Mutating a minibinder against bacterial ribosomal protein bS16

The target is the bacterial small ribosomal subunit protein bS16: MTVIRLTRIGRKKKPFYRVVVTDSRKRRDGGWIESIGYYNPLSEPKDIKIDKERLNYWKGVGAKMSERVEKLSQKA

The starting design is a 90-residue minibinder: GEEDDEYYKLTPRQIINLAKFEARMIKKNEDPKSALGQLVDILKNQKPDKKVTRRAVKILKKQLKKEQDEETKKILEEAIEVILKHLESQ

Modelled complex:
């Protein structure tokens, strides 16, 4: 099943998230198919970028967005 | 301090995916400065295999050759320079 979700990377004490497409059926370790965005909650204003072309492509082929990604996409 | 912060480890594939994302956003005239800065920080602190770092730099350099906007060029050049300096110090 293909899912579009947030994953936290980088420094454990500095929240920074990437919006990634994953396939939960086959991949366990770093199973990103594609990175399509990011969210930096520490920036002011908060820096949200999502590649809408890639988002729409994955949604069109049946990928499911997590609730957090859905909310972020409305703000991007 | 910050030099001692724990980091989430990334695979080579994840690092390459991030470099490709940064290049794609730049191609679309989006400024991924926050994300590009994080990628640089990850490479400096995780110190992945040099081949992975060189491949990430290659992706960014390929995009730099196509850029016409001077501010965007400067952002890419600065990021690449920092990564290469770090690679040389390994």
């Amino acid at each position: 099943m293909t899912v579009i979700r947030l994953t936290r990377i980088g420094r454990k004490k500095k929240p920074f998230y990437r919006v990634v497409v994953t396939d939960s059926r086959k991949r366990r370790d770093g199973g990103w198919i594609e990175s399509i965005g990011y969210y930096n909650p520490l920036s002011e204003p908060k820096d949200i970028k999502i590649d809408k072309e890639r988002l729409n492509y994955w949604k069109g082929v049946g990928a499911k967005m997590s609730e957090r990604v859905e909310k972020l996409s409305q703000k991007a | 301090g910050e030099e001692d912060d724990e980091y989430y480890k990334l695979t080579p594939r994840q690092i390459i995916n991030l470099a490709k994302f940064e290049a794609r956003m730049i191609k679309k005239n989006e400024d991924p400065k926050s994300a590009l800065g994080q990628l640089v920080d990850i490479l400096k602190n995780q110190k992945p295999d040099k081949k992975v770092t060189r491949r990430a730099v290659k992706i960014l350099k390929k995009q730099l050759k196509k850029e016409q906007d001077e501010e965007t060029k400067k952002i890419l050049e600065e990021a690449i320079e920092v990564i290469l300096k770090h690679l040389e110090s390994q």

The site spans the target's strands and neighbouring loops. Target I9, F16, W32 and Y38 offer nonpolar surface, set among basic R11, K12 and R18 and acidic E34, D51 and E53. The binder meets it with an N-terminal loop and two helices. Below, target residues are always labelled as such, and all others are the binder's.

All structures and binding outcomes here are computed, not measured. Each round mutates the incumbent, the best design so far, and is judged against it.

Round 1 makes the mutant D4S, E22D, and predicted binding is enhanced. Loop position 4 has no steady target contact before or after. In helix 1, D22 keeps the salt bridge to target R18 with a shorter side chain, while S34 stops packing against target D47. These contacts do not explain the gain. Both mutations are carried forward.

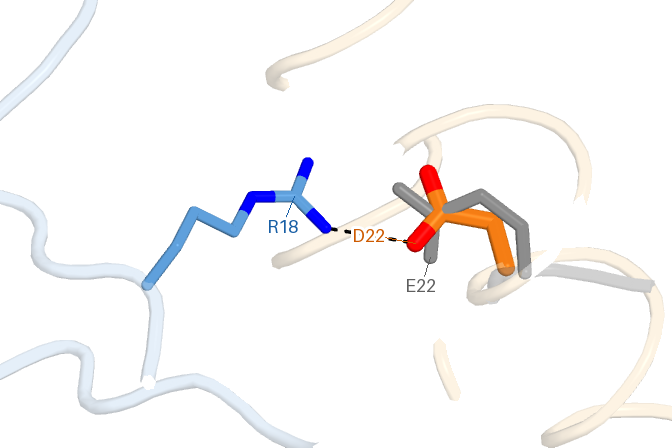
E22D beside target R18, with the old side chain gray, the new one orange and the target blue. Dashes in these pictures mark polar contacts in a single prediction; only those that persist from model to model count as bonds in the text.

In round 2, there is reason to expect that N17L makes binding much weaker. This helix 1 residue leaves target W32 for target Y38 as the pose shifts, and E6 and Y7 lose hydrogen bonds to target K12 and R11. Leucine may favor a different nonpolar patch at the loop's expense.

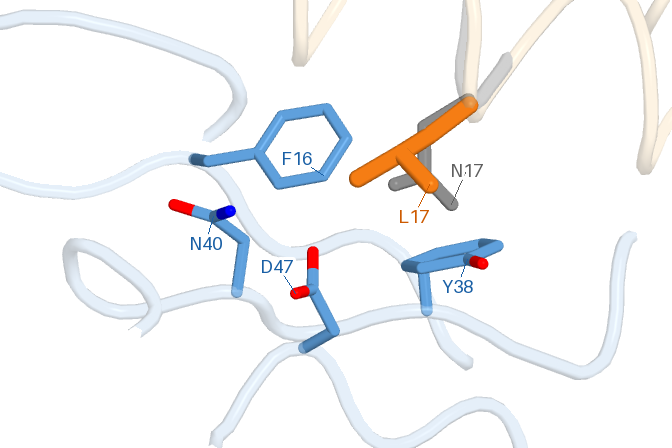
N17L with target F16, Y38, N40 and D47, the old binder laid onto the new pose.

Here is what N17L with S34A does in round 3: it sharply lowers predicted affinity. The pose shifts, and neither new residue holds a steady contact. Gone are N17's contact with target W32 and, in helix 2, S34's packing and hydrogen bonds to target N40 and D47. N17L alone was costly, so S34A need not be responsible.

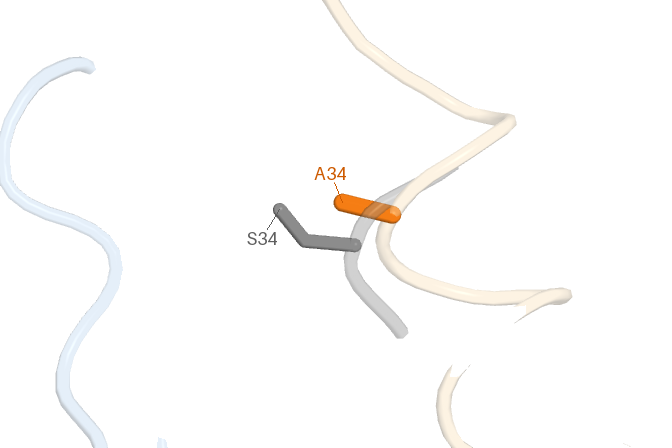
S34A, with the old binder laid onto the new pose.

The S34P, A35P variant of round 4 is predicted to bind less avidly than the incumbent. Both prolines still lie against target Y38, but P34 cannot make serine's hydrogen bonds to target N40 and D47. Consecutive prolines may also strain helix 2.

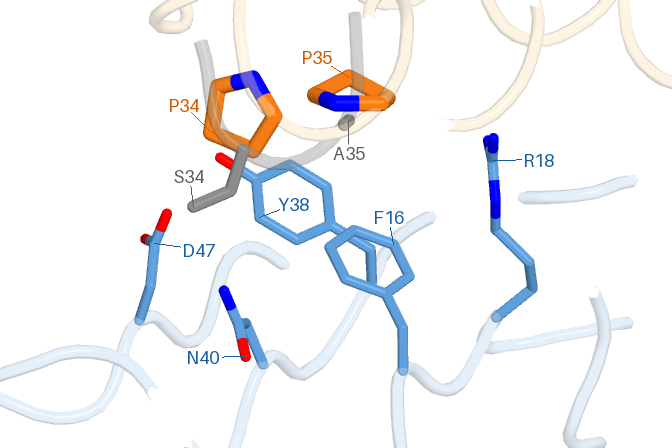
S34P and A35P with target F16, R18, Y38, N40 and D47.

For round 5, let's talk about Y7F with A35P. The pair hurts modelled binding. In the loop, F7 still rests on target G10 and R11, but without a hydroxyl it loses the hydrogen bond to that arginine. P35 keeps alanine's contacts. Either the missing bond or proline's rigidity could be the cost.

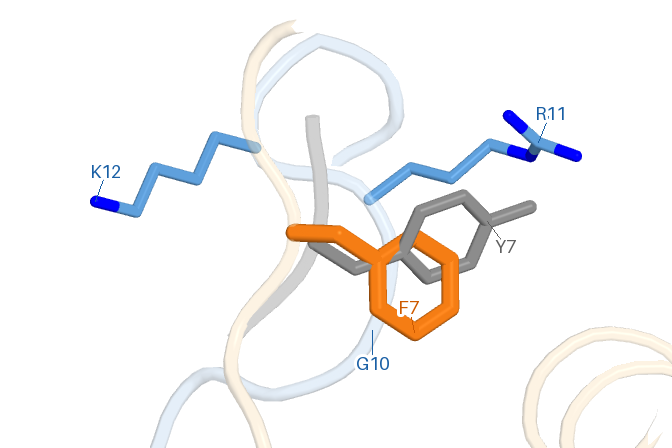
Y7F with target G10, R11 and K12.

Round 6 makes the mutant E30F, and predicted binding is diminished. In the loop between helices 1 and 2, the ring keeps contact with target K49 and adds target Y38, while N17 gains a hydrogen bond to target S35. Removing a negative charge near a lysine may outweigh these additions.

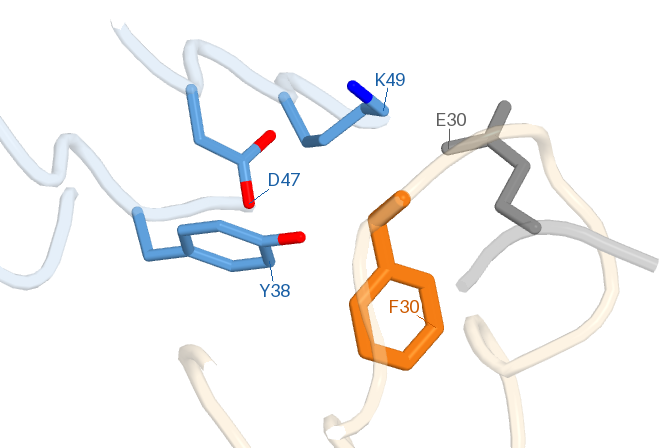
E30F with target Y38, D47 and K49, the old binder laid onto the new pose.

In round 7, we can expect Y7I to make binding weaker. Isoleucine still touches target R11 but loses the hydrogen bond to it, and both position 7 and I42 lose contact with target G10. D5 newly meets target R11, which apparently does not make up for the tyrosine.

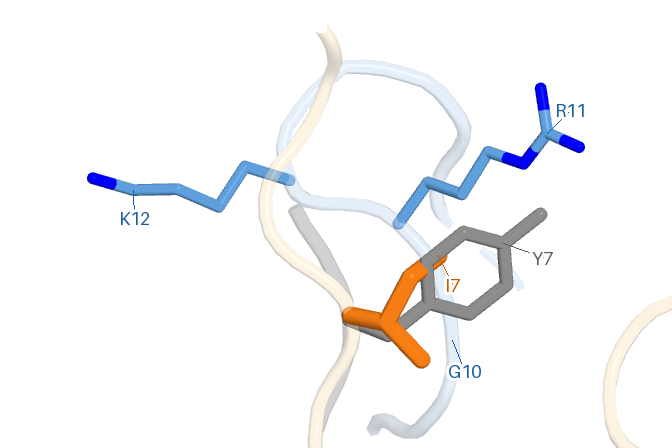
Y7I with target G10, R11 and K12.

Here is what E2K with Q14K does in round 8: it greatly lowers computed affinity. Loop position 2 stays off the target. In helix 1, K14 retains glutamine's contacts with target D29 and W32, and R13 gains a hydrogen bond to the backbone of target W32. The contacts leave the loss unexplained, though added positive charge may suit this basic protein poorly.

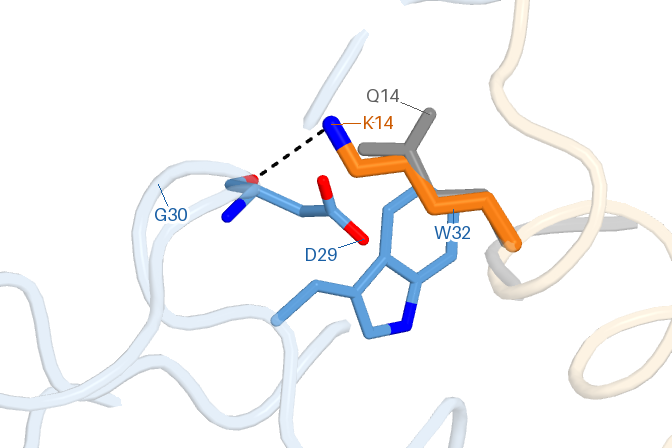
Q14K with target D29, G30 and W32.

The A35V variant of round 9 is predicted to bind far less avidly than the incumbent. Valine stays against target Y38, but the backbone hydrogen bond to target R18 disappears, as does S34's bond to target D47. A branched side chain probably crowds this close approach of helix 2.

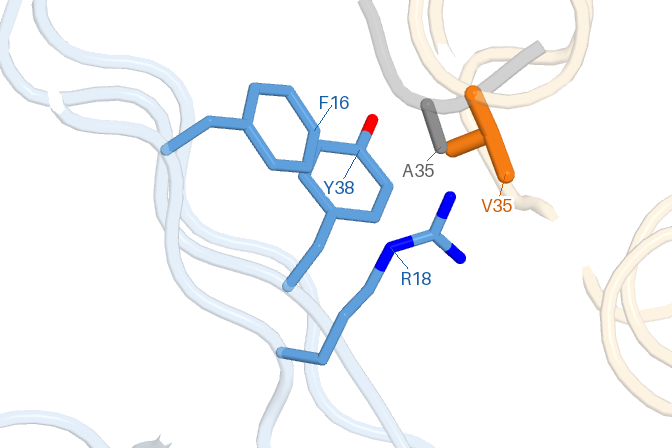
A35V with target F16, R18 and Y38.

For round 10, consider Y8W with N17P. Together they badly hurt predicted binding. The binder adopts a different pose. Y8 had lain against target R8, I9 and K12 and paired its backbone with target G10, whereas W8 meets only target K14. P17 loses target W32 and may distort helix 1. The two effects cannot be separated.

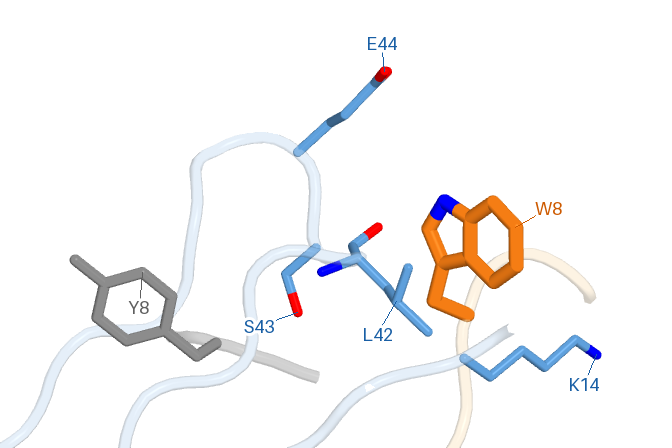
Y8W with target K14, L42, S43 and E44, the old binder laid onto the new pose.

Round 11 makes the mutant Q38H, and modelled binding is diminished. In helix 2, histidine keeps glutamine's hydrogen bonds to target R18 and the backbone of target I9. The cost may lie in the N-terminal loop, where E6 and Y7 lose hydrogen bonds and Y8 parts from target R8.

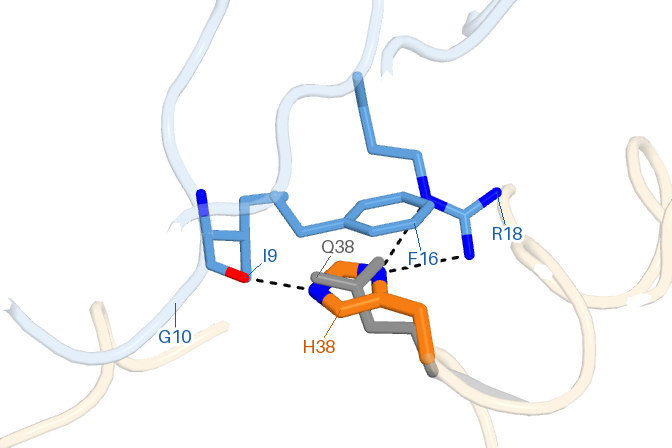
Q38H with target I9, G10, F16 and R18.

In round 12, there is reason to expect that P32V makes binding stronger. The loop proline only grazed target Y38, whereas valine settles against it, plausibly burying more nonpolar surface. D31 gains a backbone hydrogen bond to target K49, and D5 and E6 form salt bridges with target R11 and K12, although S34 loses target Y38 and N40. P32V joins the incumbent.

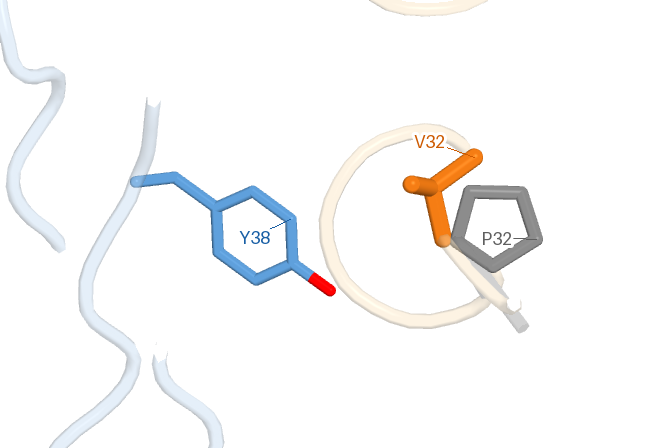
P32V with target Y38.

Here is what E30F does to the new incumbent in round 13: it lowers predicted affinity. Phenylalanine leans on target K49, which glutamate now scarcely reaches, but T11 and R13 lose their contacts with target D29. Local packing seems to come at a price elsewhere.

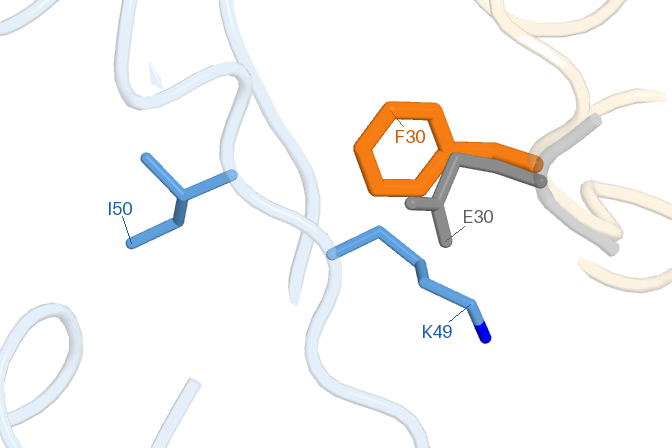
E30F with target K49 and I50.

The Y7T, L18W variant of round 14 is expected to bind far less avidly than the incumbent. T7 loses target G10 and R11, and neighbouring D5 and E6 also shed contacts. In helix 1, W18 keeps target I9 and R18 but loses target W32. Threonine may be too short, tryptophan too bulky, or both.

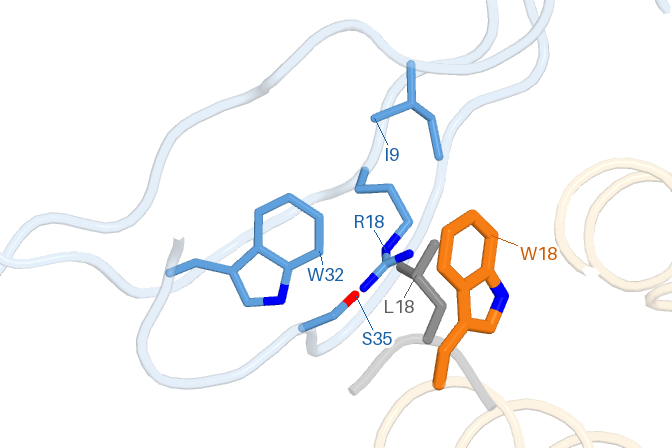
L18W with target I9, R18, W32 and S35.

For round 15, let's talk about E30F with Q63M. The combination severely hurts computed binding. F30 again rests on target K49, while position 63, in helix 3, makes no steady target contact either way. The drop exceeds that for E30F alone, suggesting a cost from Q63M that the contacts do not reveal.

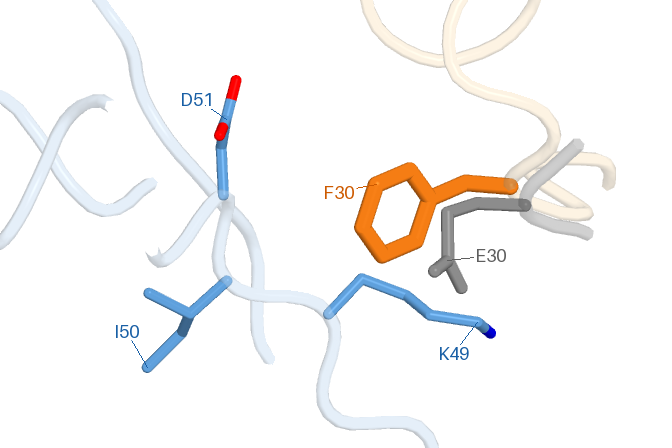
E30F with target K49, I50 and D51.

Round 16 makes the mutant S34A, A35S, and predicted binding is enhanced. A34 trades a hydrogen bond to target D47 for packing against target F16 and Y38. S35 keeps the backbone bond to target R18 and adds another through its hydroxyl. R24 reaches target R54, while D22 loses its salt bridge and D31 a bond to target Y38. Both small side chains seem to suit their neighbours, and they are carried forward together.

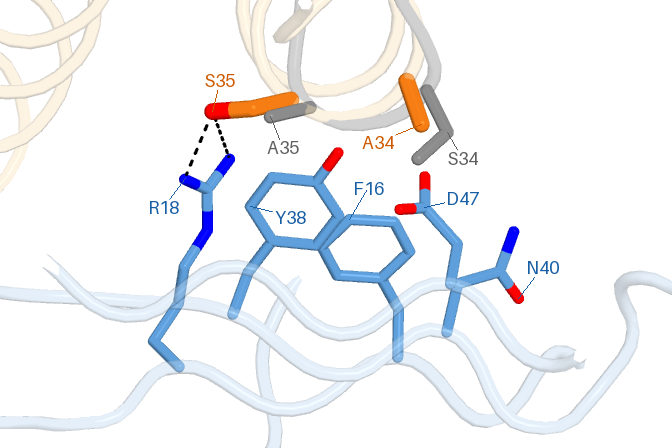
S34A and A35S with target F16, R18, Y38, N40 and D47.

In round 17, we can expect L18E to make binding much weaker. Glutamate gains a salt bridge to target R18 and a hydrogen bond to target S35, but gives up leucine's packing against target I9 and W32. New polar bonds apparently cannot repay placing a charge in this largely nonpolar patch.

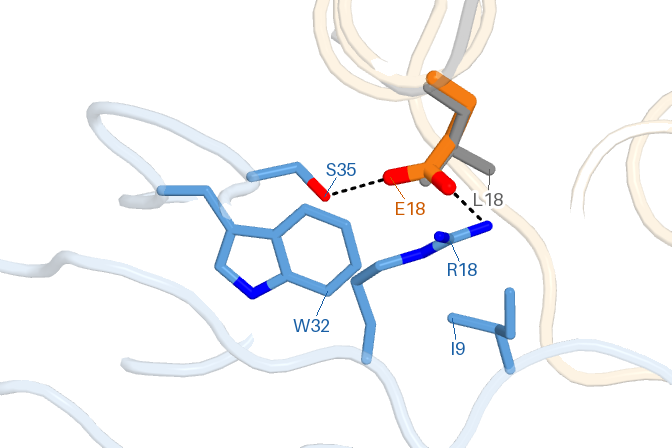
L18E with target I9, R18, W32 and S35.

Here is what Q38Y does in round 18: it sharply lowers modelled affinity. Tyrosine touches target I9, G10 and F16 but makes neither of glutamine's hydrogen bonds, and T11 and R13 lose target D29. Histidine kept both bonds and cost less on an earlier incumbent, which suggests that they matter.

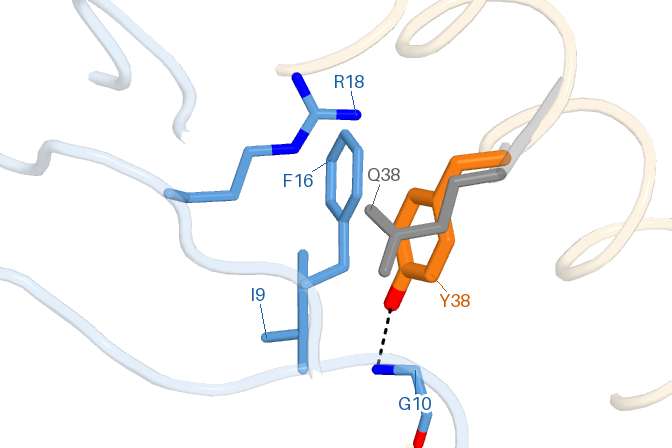
Q38Y with target I9, G10, F16 and R18.

The T11S, S35A variant of round 19 is predicted to bind far less avidly than the incumbent. Loop residue S11 only brushes target D29, where threonine packed and hydrogen-bonded. A35 loses the side-chain bond to target R18, although D22's salt bridge returns. Each mutation removes a hydrogen bond, so neither can take sole blame.

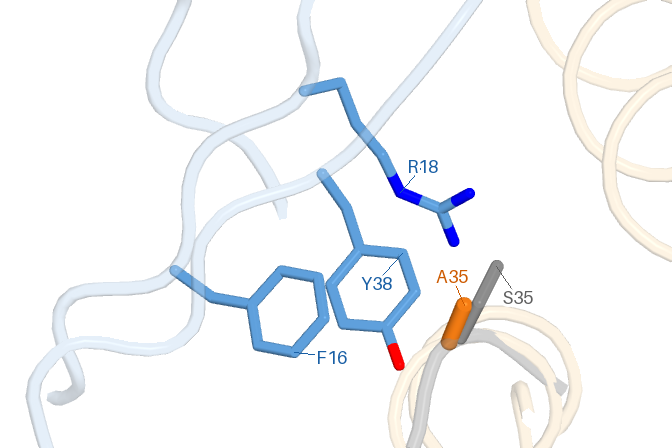
S35A with target F16, R18 and Y38.

The best design carries D4S, E22D, P32V, S34A and A35S, and is predicted to bind far better than the start: GEESDEYYKLTPRQIINLAKFDARMIKKNEDVKASLGQLVDILKNQKPDKKVTRRAVKILKKQLKKEQDEETKKILEEAIEVILKHLESQ

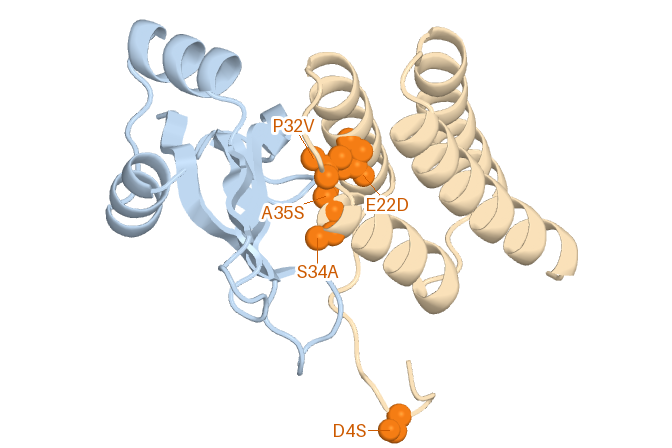
The final complex, with the target pale blue, the binder pale orange and the side chains that differ from the start as orange spheres.

The predictions favor a binder that covers the target's nonpolar surface with modestly sized side chains: leucine at 18 against target I9 and W32, valine at 32 against target Y38, and alanine at 34 paired with serine at 35. That serine and glutamine at 38 supply neutral hydrogen-bonding partners for target R18. The favored N-terminal loop has acids facing target R11 and K12, tyrosines at 7 and 8, and backbone pairing with target G10 and K12, while T11, Q14 and N17 cover target D29 and W32. F21 on target residues 35 to 38, and R24 and K28 at the acidic patch, also carry the interface, though no round tests them.

The predictions disfavor charge at 18, leucine at 17, valine at 35 and aromatic rings at 30 or 38. Less certainly, since they come only in paired mutations, they also disfavor added lysines and helix prolines. A new local contact seldom improves predicted binding when established ones are lost elsewhere.